# Changes to a minibinder against a low-complexity protein from Leptolyngbya sp. 'hensonii'

The target was a low-complexity protein from Leptolyngbya sp. 'hensonii', or possibly one domain of it.

Target sequence: MKLKLLVGTTLLSFLWAMAPAQAENPANLKLLLTTNQCIWCYLGDARLSGASLPGAVVAGSSFENADLSNANLSNTNMIGTDLRGANLEGANLEGANLAGADTEGANFKNANLKGARMPDGRIHP

Starting binder sequence: DKLSKEELIRLSVAILEQLLKDGYTPEQIQEIVAKIIEKVMGPDSEVYKEFKAIMEAGNNEGFNPENLLRFLARRMSQEQFQKFYRKLAEEAQ

The two are predicted to dock like this:
Amino acid sequence: MKLKLLVGTTLLSFLWAMAPAQAENPANLKLLLTTNQCIWCYLGDARLSGASLPGAVVAGSSFENADLSNANLSNTNMIGTDLRGANLEGANLEGANLAGADTEGANFKNANLKGARMPDGRIHP
Amino acid sequence: DKLSKEELIRLSVAILEQLLKDGYTPEQIQEIVAKIIEKVMGPDSEVYKEFKAIMEAGNNEGFNPENLLRFLARRMSQEQFQKFYRKLAEEAQ
Repeated sequence: MKLKLLVGTTLLSFLWAMAPAQAENPANLKLLLTTNQCIWCYLGDARLSGASLPGAVVAGSSFENADLSNANLSNTNMIGTDLRGANLEGANLEGANLAGADTEGANFKNANLKGARMPDGRIHP
Repeated sequence: DKLSKEELIRLSVAILEQLLKDGYTPEQIQEIVAKIIEKVMGPDSEVYKEFKAIMEAGNNEGFNPENLLRFLARRMSQEQFQKFYRKLAEEAQ
């Protein structure tokens, strides 16, 4: 069965197109902040500016368009994360593992990447 | 019929969600998926090695099937992902 989603299908398309960016997922945010772990989690649009998450395990999770500015993400396991459009300005990613992460449109301005394993697997100097 | 990656993702999500409803744990689902990735992409593929590393990372209380399947779809061609979907559907019988 093929799903046909028609552009212009009235209220649902209209509401979806006009909805704000996806709201934070409070359950996943709470899980991350209380356990330092959230694997395969949806955390798109999360407001985590300045968060302290050293050593967090967030492999496979989506942080699409999340605000991670100035967060401490040192030594985090971020293997295969979706970071598309995320703001990582000023974040501490020292020693983080970003292997396989999707970083299209992510902002790494002033981020500390010393010793991080980059998406391509190379270690950042 | 050739399905788009987006259609294949949605069909695969439905399978994983049904397995969760049937009482499979996220760990059991990931074990099933890992075996299929190994068959489709090979044991030395980067996607298989990365997937295994994620499996070993720990707690899965926030497990989201769509994130898992989008991770795979980004790392597989349409043909590889269609082969993955067919094997997943067979395993879920």

All structures were predicted, and every binding outcome was computed from them rather than measured.

## The binder's loop and helices 4 and 1

In round 1, applying N64D to the starting binder was predicted to strengthen its interaction with the target. This loop residue kept its backbone-to-backbone hydrogen bond with target W40, a bond that either side chain can support. The gains lay elsewhere: binder A53 met target I79, while binder I54 and N67 both reached target G60. The aspartate may therefore have acted indirectly, by settling the loop. This variant became the template, the best design so far, on which further changes were made and judged.

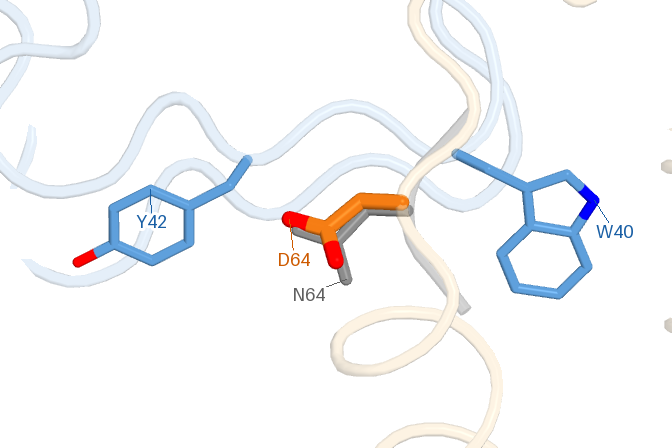
N64D is shown with target W40 and Y42, with the old side chain in gray, the new one in orange and the target's residues in blue. Throughout, dashed lines are the polar contacts of just the one model drawn; a bond that most other predictions lack is treated as absent in the text.

With R74K included in round 2, the binder was expected to underperform the template, and the change was dropped. In helix 4, the arginine had formed salt bridges with target D82 and D102, despite lying near the like-charged target R84. Lysine kept the D102 bridge and the unfavorable neighbor but lost D82. Its single amino group probably could not span the acids as the broad guanidinium group had.

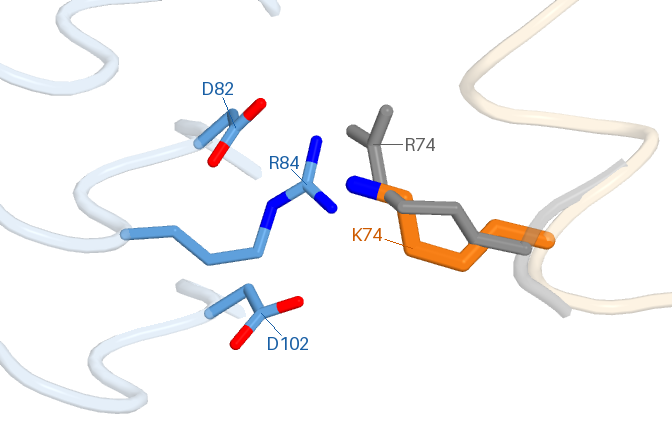
R74K is shown with target D82, R84 and D102.

In round 3, N59F in the binder's loop had a neutral influence on predicted binding, and the template stood. The asparagine had made a hydrogen bond involving the backbone with target Q37, whereas phenylalanine only grazed target Q37 and I39. The bond appeared dispensable, and the ring found little to lie against.

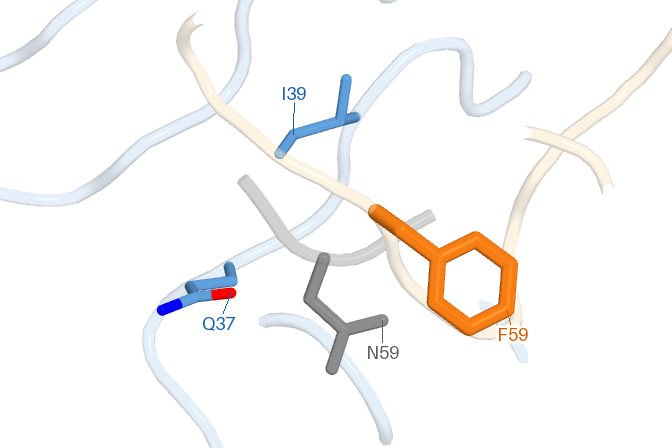
N59F is shown with target Q37 and I39.

The modelled grip of the V13T variant tightened in round 4, and it became the template, carrying N64D as well. Neither valine nor threonine at this helix 1 position made lasting contact with the target, so the contacts did not explain the gain.

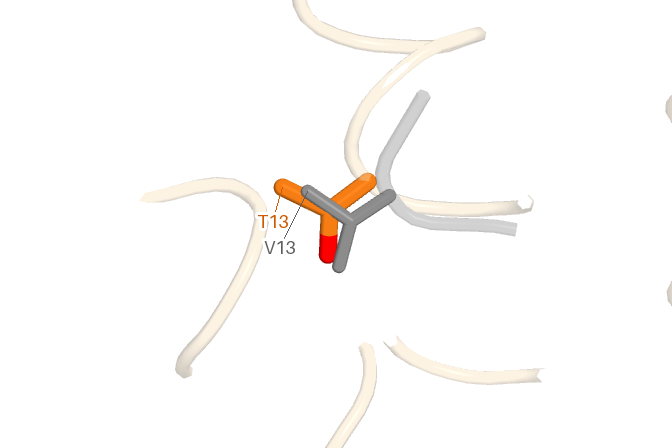
V13T is shown, with no target residue close enough to be drawn.

## Around target W40 and I39

In round 5, the F71M variant was predicted to be a worse binder than the template and was set aside. The helix 4 phenylalanine had rested against target W40 and G80; methionine reached only W40. Binder R75 also lost its links to target G100 and D102, and new contacts with target I79 and R84 did not compensate. A flat, rigid ring probably covered this surface and positioned the helix better than a flexible chain.

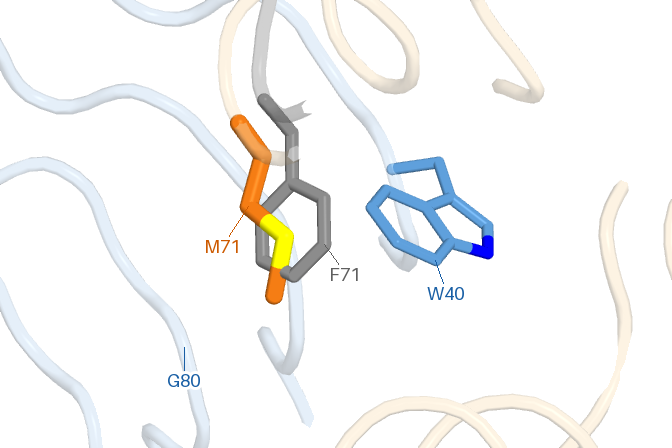
F71M is shown with target W40 and G80.

Predicted affinity fell sharply for G58N in round 6, and the glycine was retained. This loop residue had only brushed target I39, and asparagine made no persistent contact, although nearby binder residues picked up contacts with target Q37, I39 and I79. So small a loss hardly explained the outcome. The loop may have needed the flexibility or compactness of glycine.

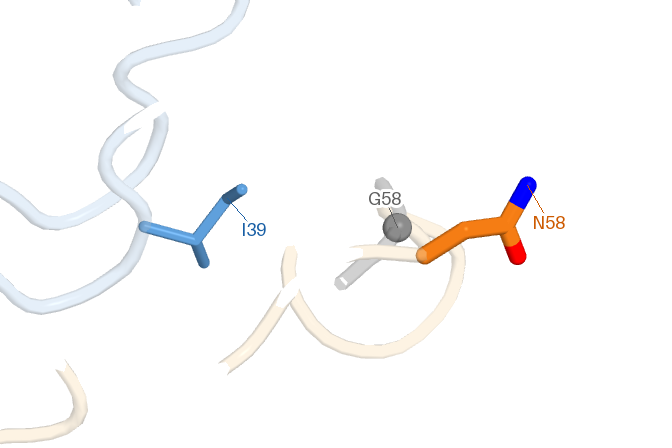
G58N is shown with target I39.

When I54Y was applied in round 7, the predicted interaction weakened greatly, and the change was discarded. The helix 3 isoleucine had nestled against target W40, A59 and G60. The tyrosine variant could not be placed reliably on the target, so its contacts were unknown. The likeliest reading was that the long aromatic side chain exceeded the space available.

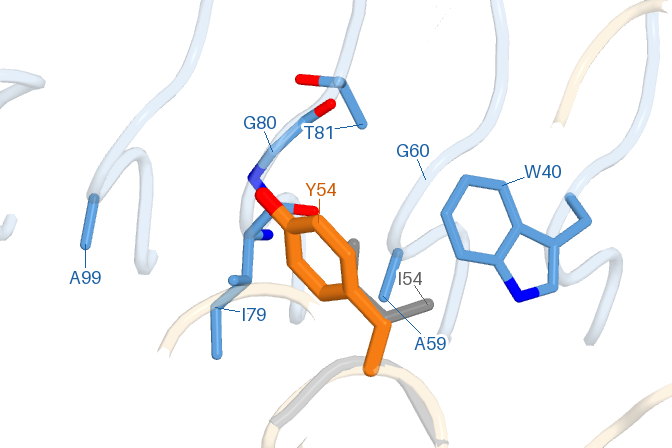
The I54Y variant is laid onto the earlier design's pose, with target residues including W40, A59, G60 and I79.

## The target's charged patch and the binder's loop

With R75F in place in round 8, the binder was expected to fall far short of the template, which was kept. The helix 4 arginine had formed a hydrogen bond to the backbone of target G100 and a salt bridge with target D102. Phenylalanine simply leaned on G100. Binder I54 and N67 lost target G60, while binder N59 gained contacts with target Q37 and I39. A hydrophobic group may have suited this polar edge poorly and shifted the binder.

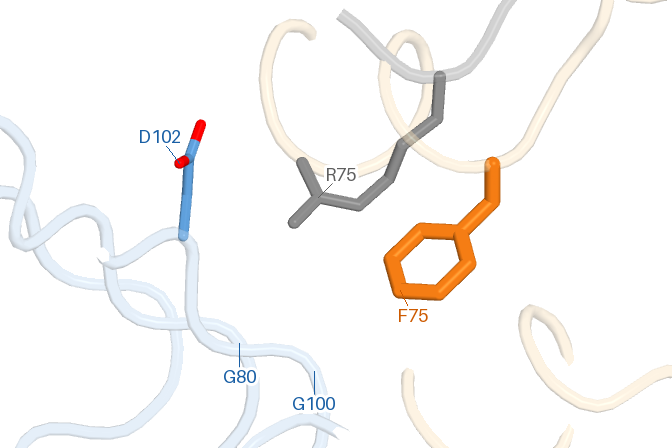
R75F is shown with target G80, G100 and D102.

In round 9, R74Y strongly disfavored predicted binding and was not adopted. Tyrosine lay against target R84 but gave up the salt bridges with target D82 and D102. Binder R75 lost its own bridge to D102, and binder N67 its hydrogen bond to target W40. A bulky, uncharged ring apparently could not serve the acidic residues and disturbed the neighboring bonds too.

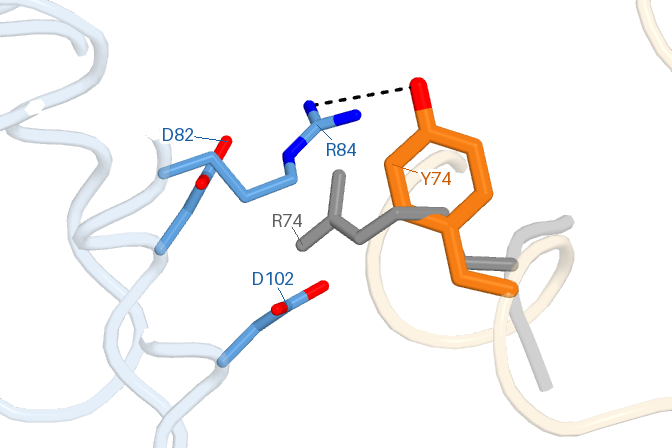
R74Y is shown with target D82, R84 and D102.

The computed grip of the R75L variant loosened markedly in round 10, leaving the template as it was. Leucine lost the arginine's polar bonds and only skimmed target I79 and G100. As with phenylalanine, binder I54 and N67 left target G60, and the loop gained a backbone bond with target I39. Binder R74 also lost its bridge to target D82. The resemblance suggested that hydrophobic residues here encouraged a less favorable seating.

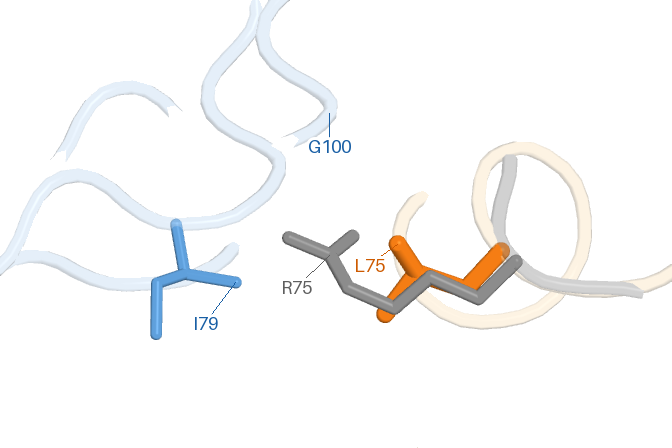
R75L is shown with target I79 and G100, with the old binder laid onto the new pose.

In round 11, the F63K variant was modelled as a far worse binder than the template and went no further. The loop phenylalanine had pressed against target W40, whereas lysine made only glancing contact with target I39 and W40. Binder E61 also parted from target L31. A charged, flexible chain was probably a poor substitute for an aromatic face beside the tryptophan.

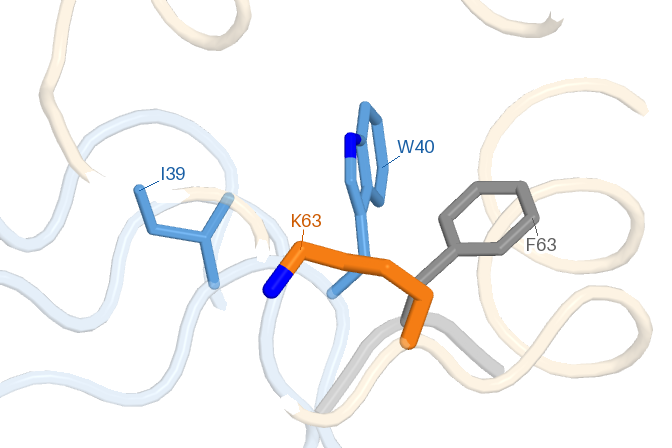
F63K is shown with target I39 and W40.

Predicted affinity went down for R74E in round 12, so the arginine stayed. Glutamate formed a salt bridge with target R84 but placed a negative charge near target D82 and D102, and binder R75 lost its bridge to D102. The patch thus seemed to reward pairing with its acids more than with its arginine. The new bridge may explain why the penalty was smaller than with tyrosine.

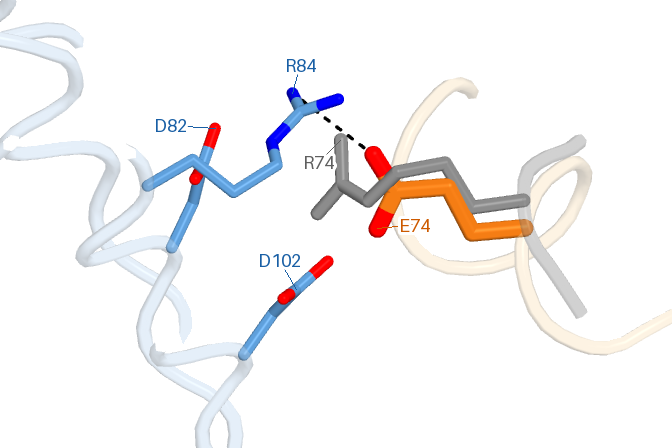
R74E is shown with target D82, R84 and D102.

## The start of binder helix 4

When N67V was applied in round 13, the interaction with the target was predicted to strengthen. Asparagine had formed hydrogen bonds to the backbone of target W40, C41 and G60. Valine replaced these with close packing against target W40, C41, Y42 and S61, and binder I54 gained contact with target I79. Buried polar groups must shed water, so a snug nonpolar fit may have been worth more than the bonds. The new template carried V13T, N64D and N67V.

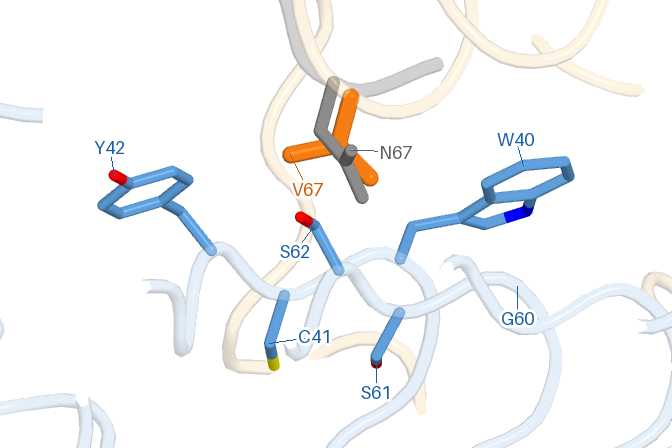
N67V is shown with target W40, C41, Y42, G60, S61 and S62.

With V67D included in round 14, the binder was expected to trail the template by a wide margin, and the change was rejected. Aspartate kept only target W40 from the surface that valine had covered. It also formed none of asparagine's earlier bonds. A charged carboxylate is costly to bury and cannot donate hydrogen bonds to backbone carbonyls, which plausibly accounted for the loss.

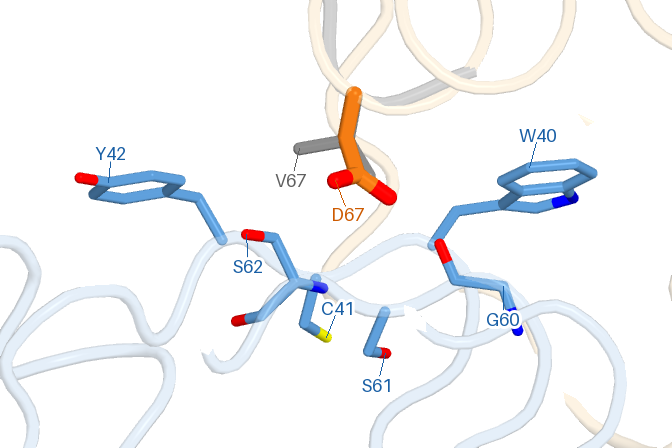
V67D is shown with target W40, C41, Y42, G60, S61 and S62.

In round 15, V67L heavily disfavored predicted binding, and valine remained. Leucine kept all of valine's partners and extended to target S62, but binder I54 lost target G60 and binder R74 lost target D82. The longer side chain probably propped the binder away from these other sites. Hydrophobic character alone was evidently insufficient without the right size and shape.

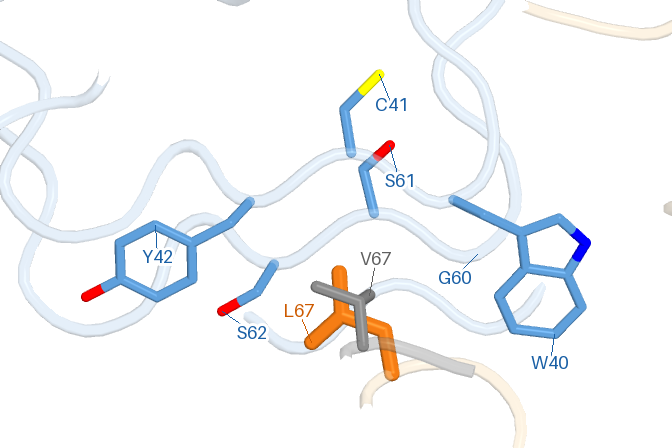
V67L is shown with target W40, C41, Y42, G60, S61 and S62.

The modelled grip of the E66D variant neither tightened nor loosened in round 16, and the template was unchanged. Neither acid engaged the target consistently from this helix 4 position, so shortening the side chain while preserving its charge had little to disrupt.

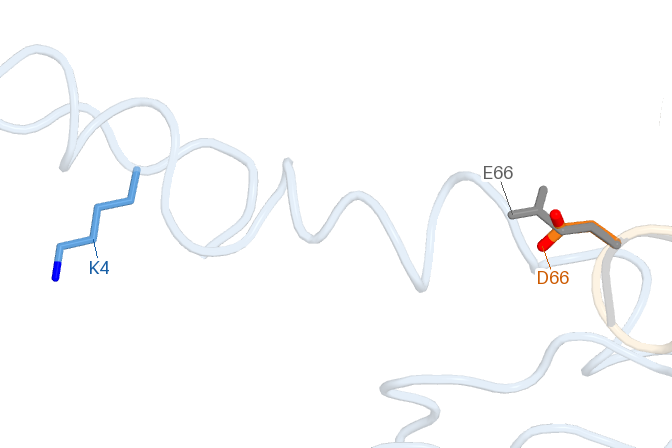
E66D is shown with target K4.

## Binder helices 3 and 4 and the connecting loop

In round 17, the I54V variant was predicted to bind about as well as the template and was not carried forward. Valine still met target W40, A59 and G60, giving up only target I79. Together with the tyrosine result, this suggested that the site accepted a compact, branched side chain and that reaching I79 was optional.

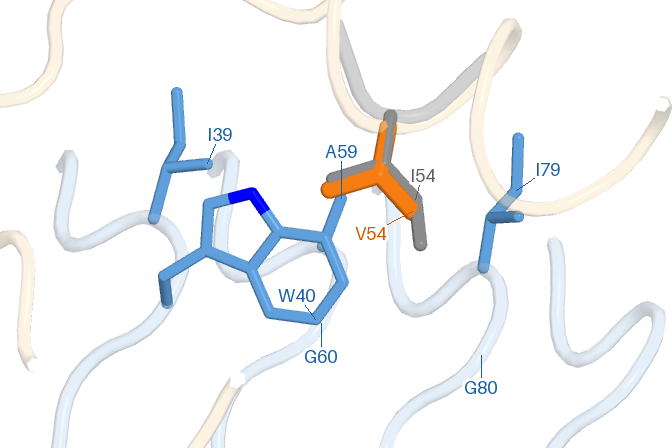
I54V is shown with target residues including W40, A59, G60 and I79.

Predicted affinity stayed about the same for R75E in round 18, and the template kept its arginine. Glutamate lost the bonds to target G100 and D102, retaining only a faint touch on G100. Binder R74, however, left target D82 and R84 and formed hydrogen bonds to the backbone of target G80 and G100, which may have compensated. A positive charge at binder position 75 therefore appeared unnecessary, and the earlier losses with phenylalanine and leucine more likely reflected their hydrophobicity.

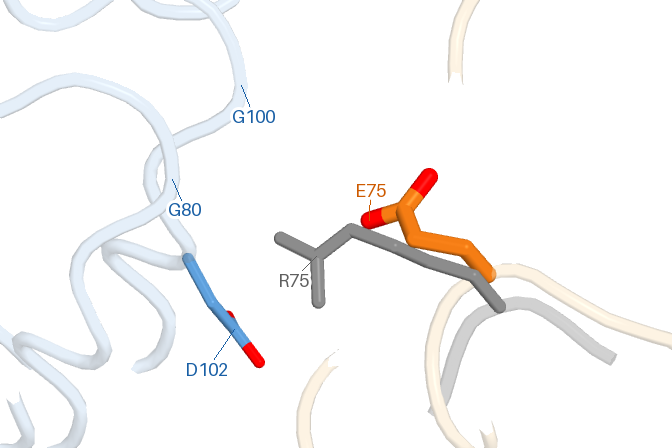
R75E is shown with target G80, G100 and D102.

When N59G was applied in round 19, predicted binding persisted essentially unchanged, and the template was retained. Glycine lost the hydrogen bond with target Q37 and came only into light contact with target Q37 and I39. Since phenylalanine had been equally neutral, this loop position seemed to contribute little through its side chain.

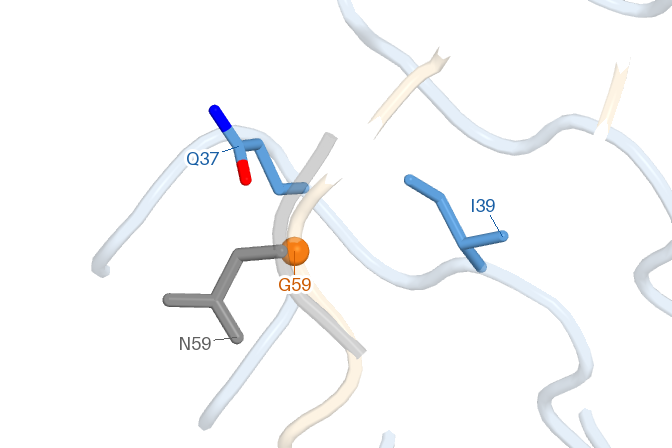
N59G is shown with target Q37 and I39.

## The interface as a whole

The best design overall was the template from round 13, which combined V13T, N64D and N67V. It was predicted to bind far better than the starting binder, and its interface was modelled with confidence.

Final binder sequence: DKLSKEELIRLSTAILEQLLKDGYTPEQIQEIVAKIIEKVMGPDSEVYKEFKAIMEAGNNEGFDPEVLLRFLARRMSQEQFQKFYRKLAEEAQ

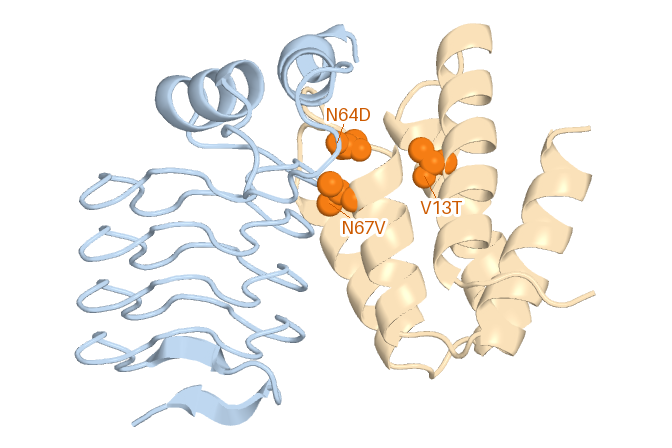
The whole final complex is shown with the target in pale blue, the binder in pale orange and the side chains that differ from the start as orange spheres.

The predictions favored a binder that enclosed target W40 in a well-fitted, largely hydrophobic cluster. Binder F51, I54, F63, V67, L68 and F71 surrounded the tryptophan, while binder Q30 and the backbone of D64 formed hydrogen bonds with it. Phenylalanine was preferred at binder positions 63 and 71, isoleucine or valine at 54, and valine at 67. Aspartate at 64, glycine at 58 and threonine at 13 were also favored, for reasons that their own contacts left unclear.

At the target's charged patch, the predictions favored arginine at binder position 74, facing target D82 and D102, and a polar residue of either charge at 75. Binder positions 59 and 66 tolerated the substitutions tried. The features to avoid were extra bulk at 54 or 67, lysine at 63, aspartate at 67, and hydrophobic or aromatic replacements for the arginines at 74 and 75.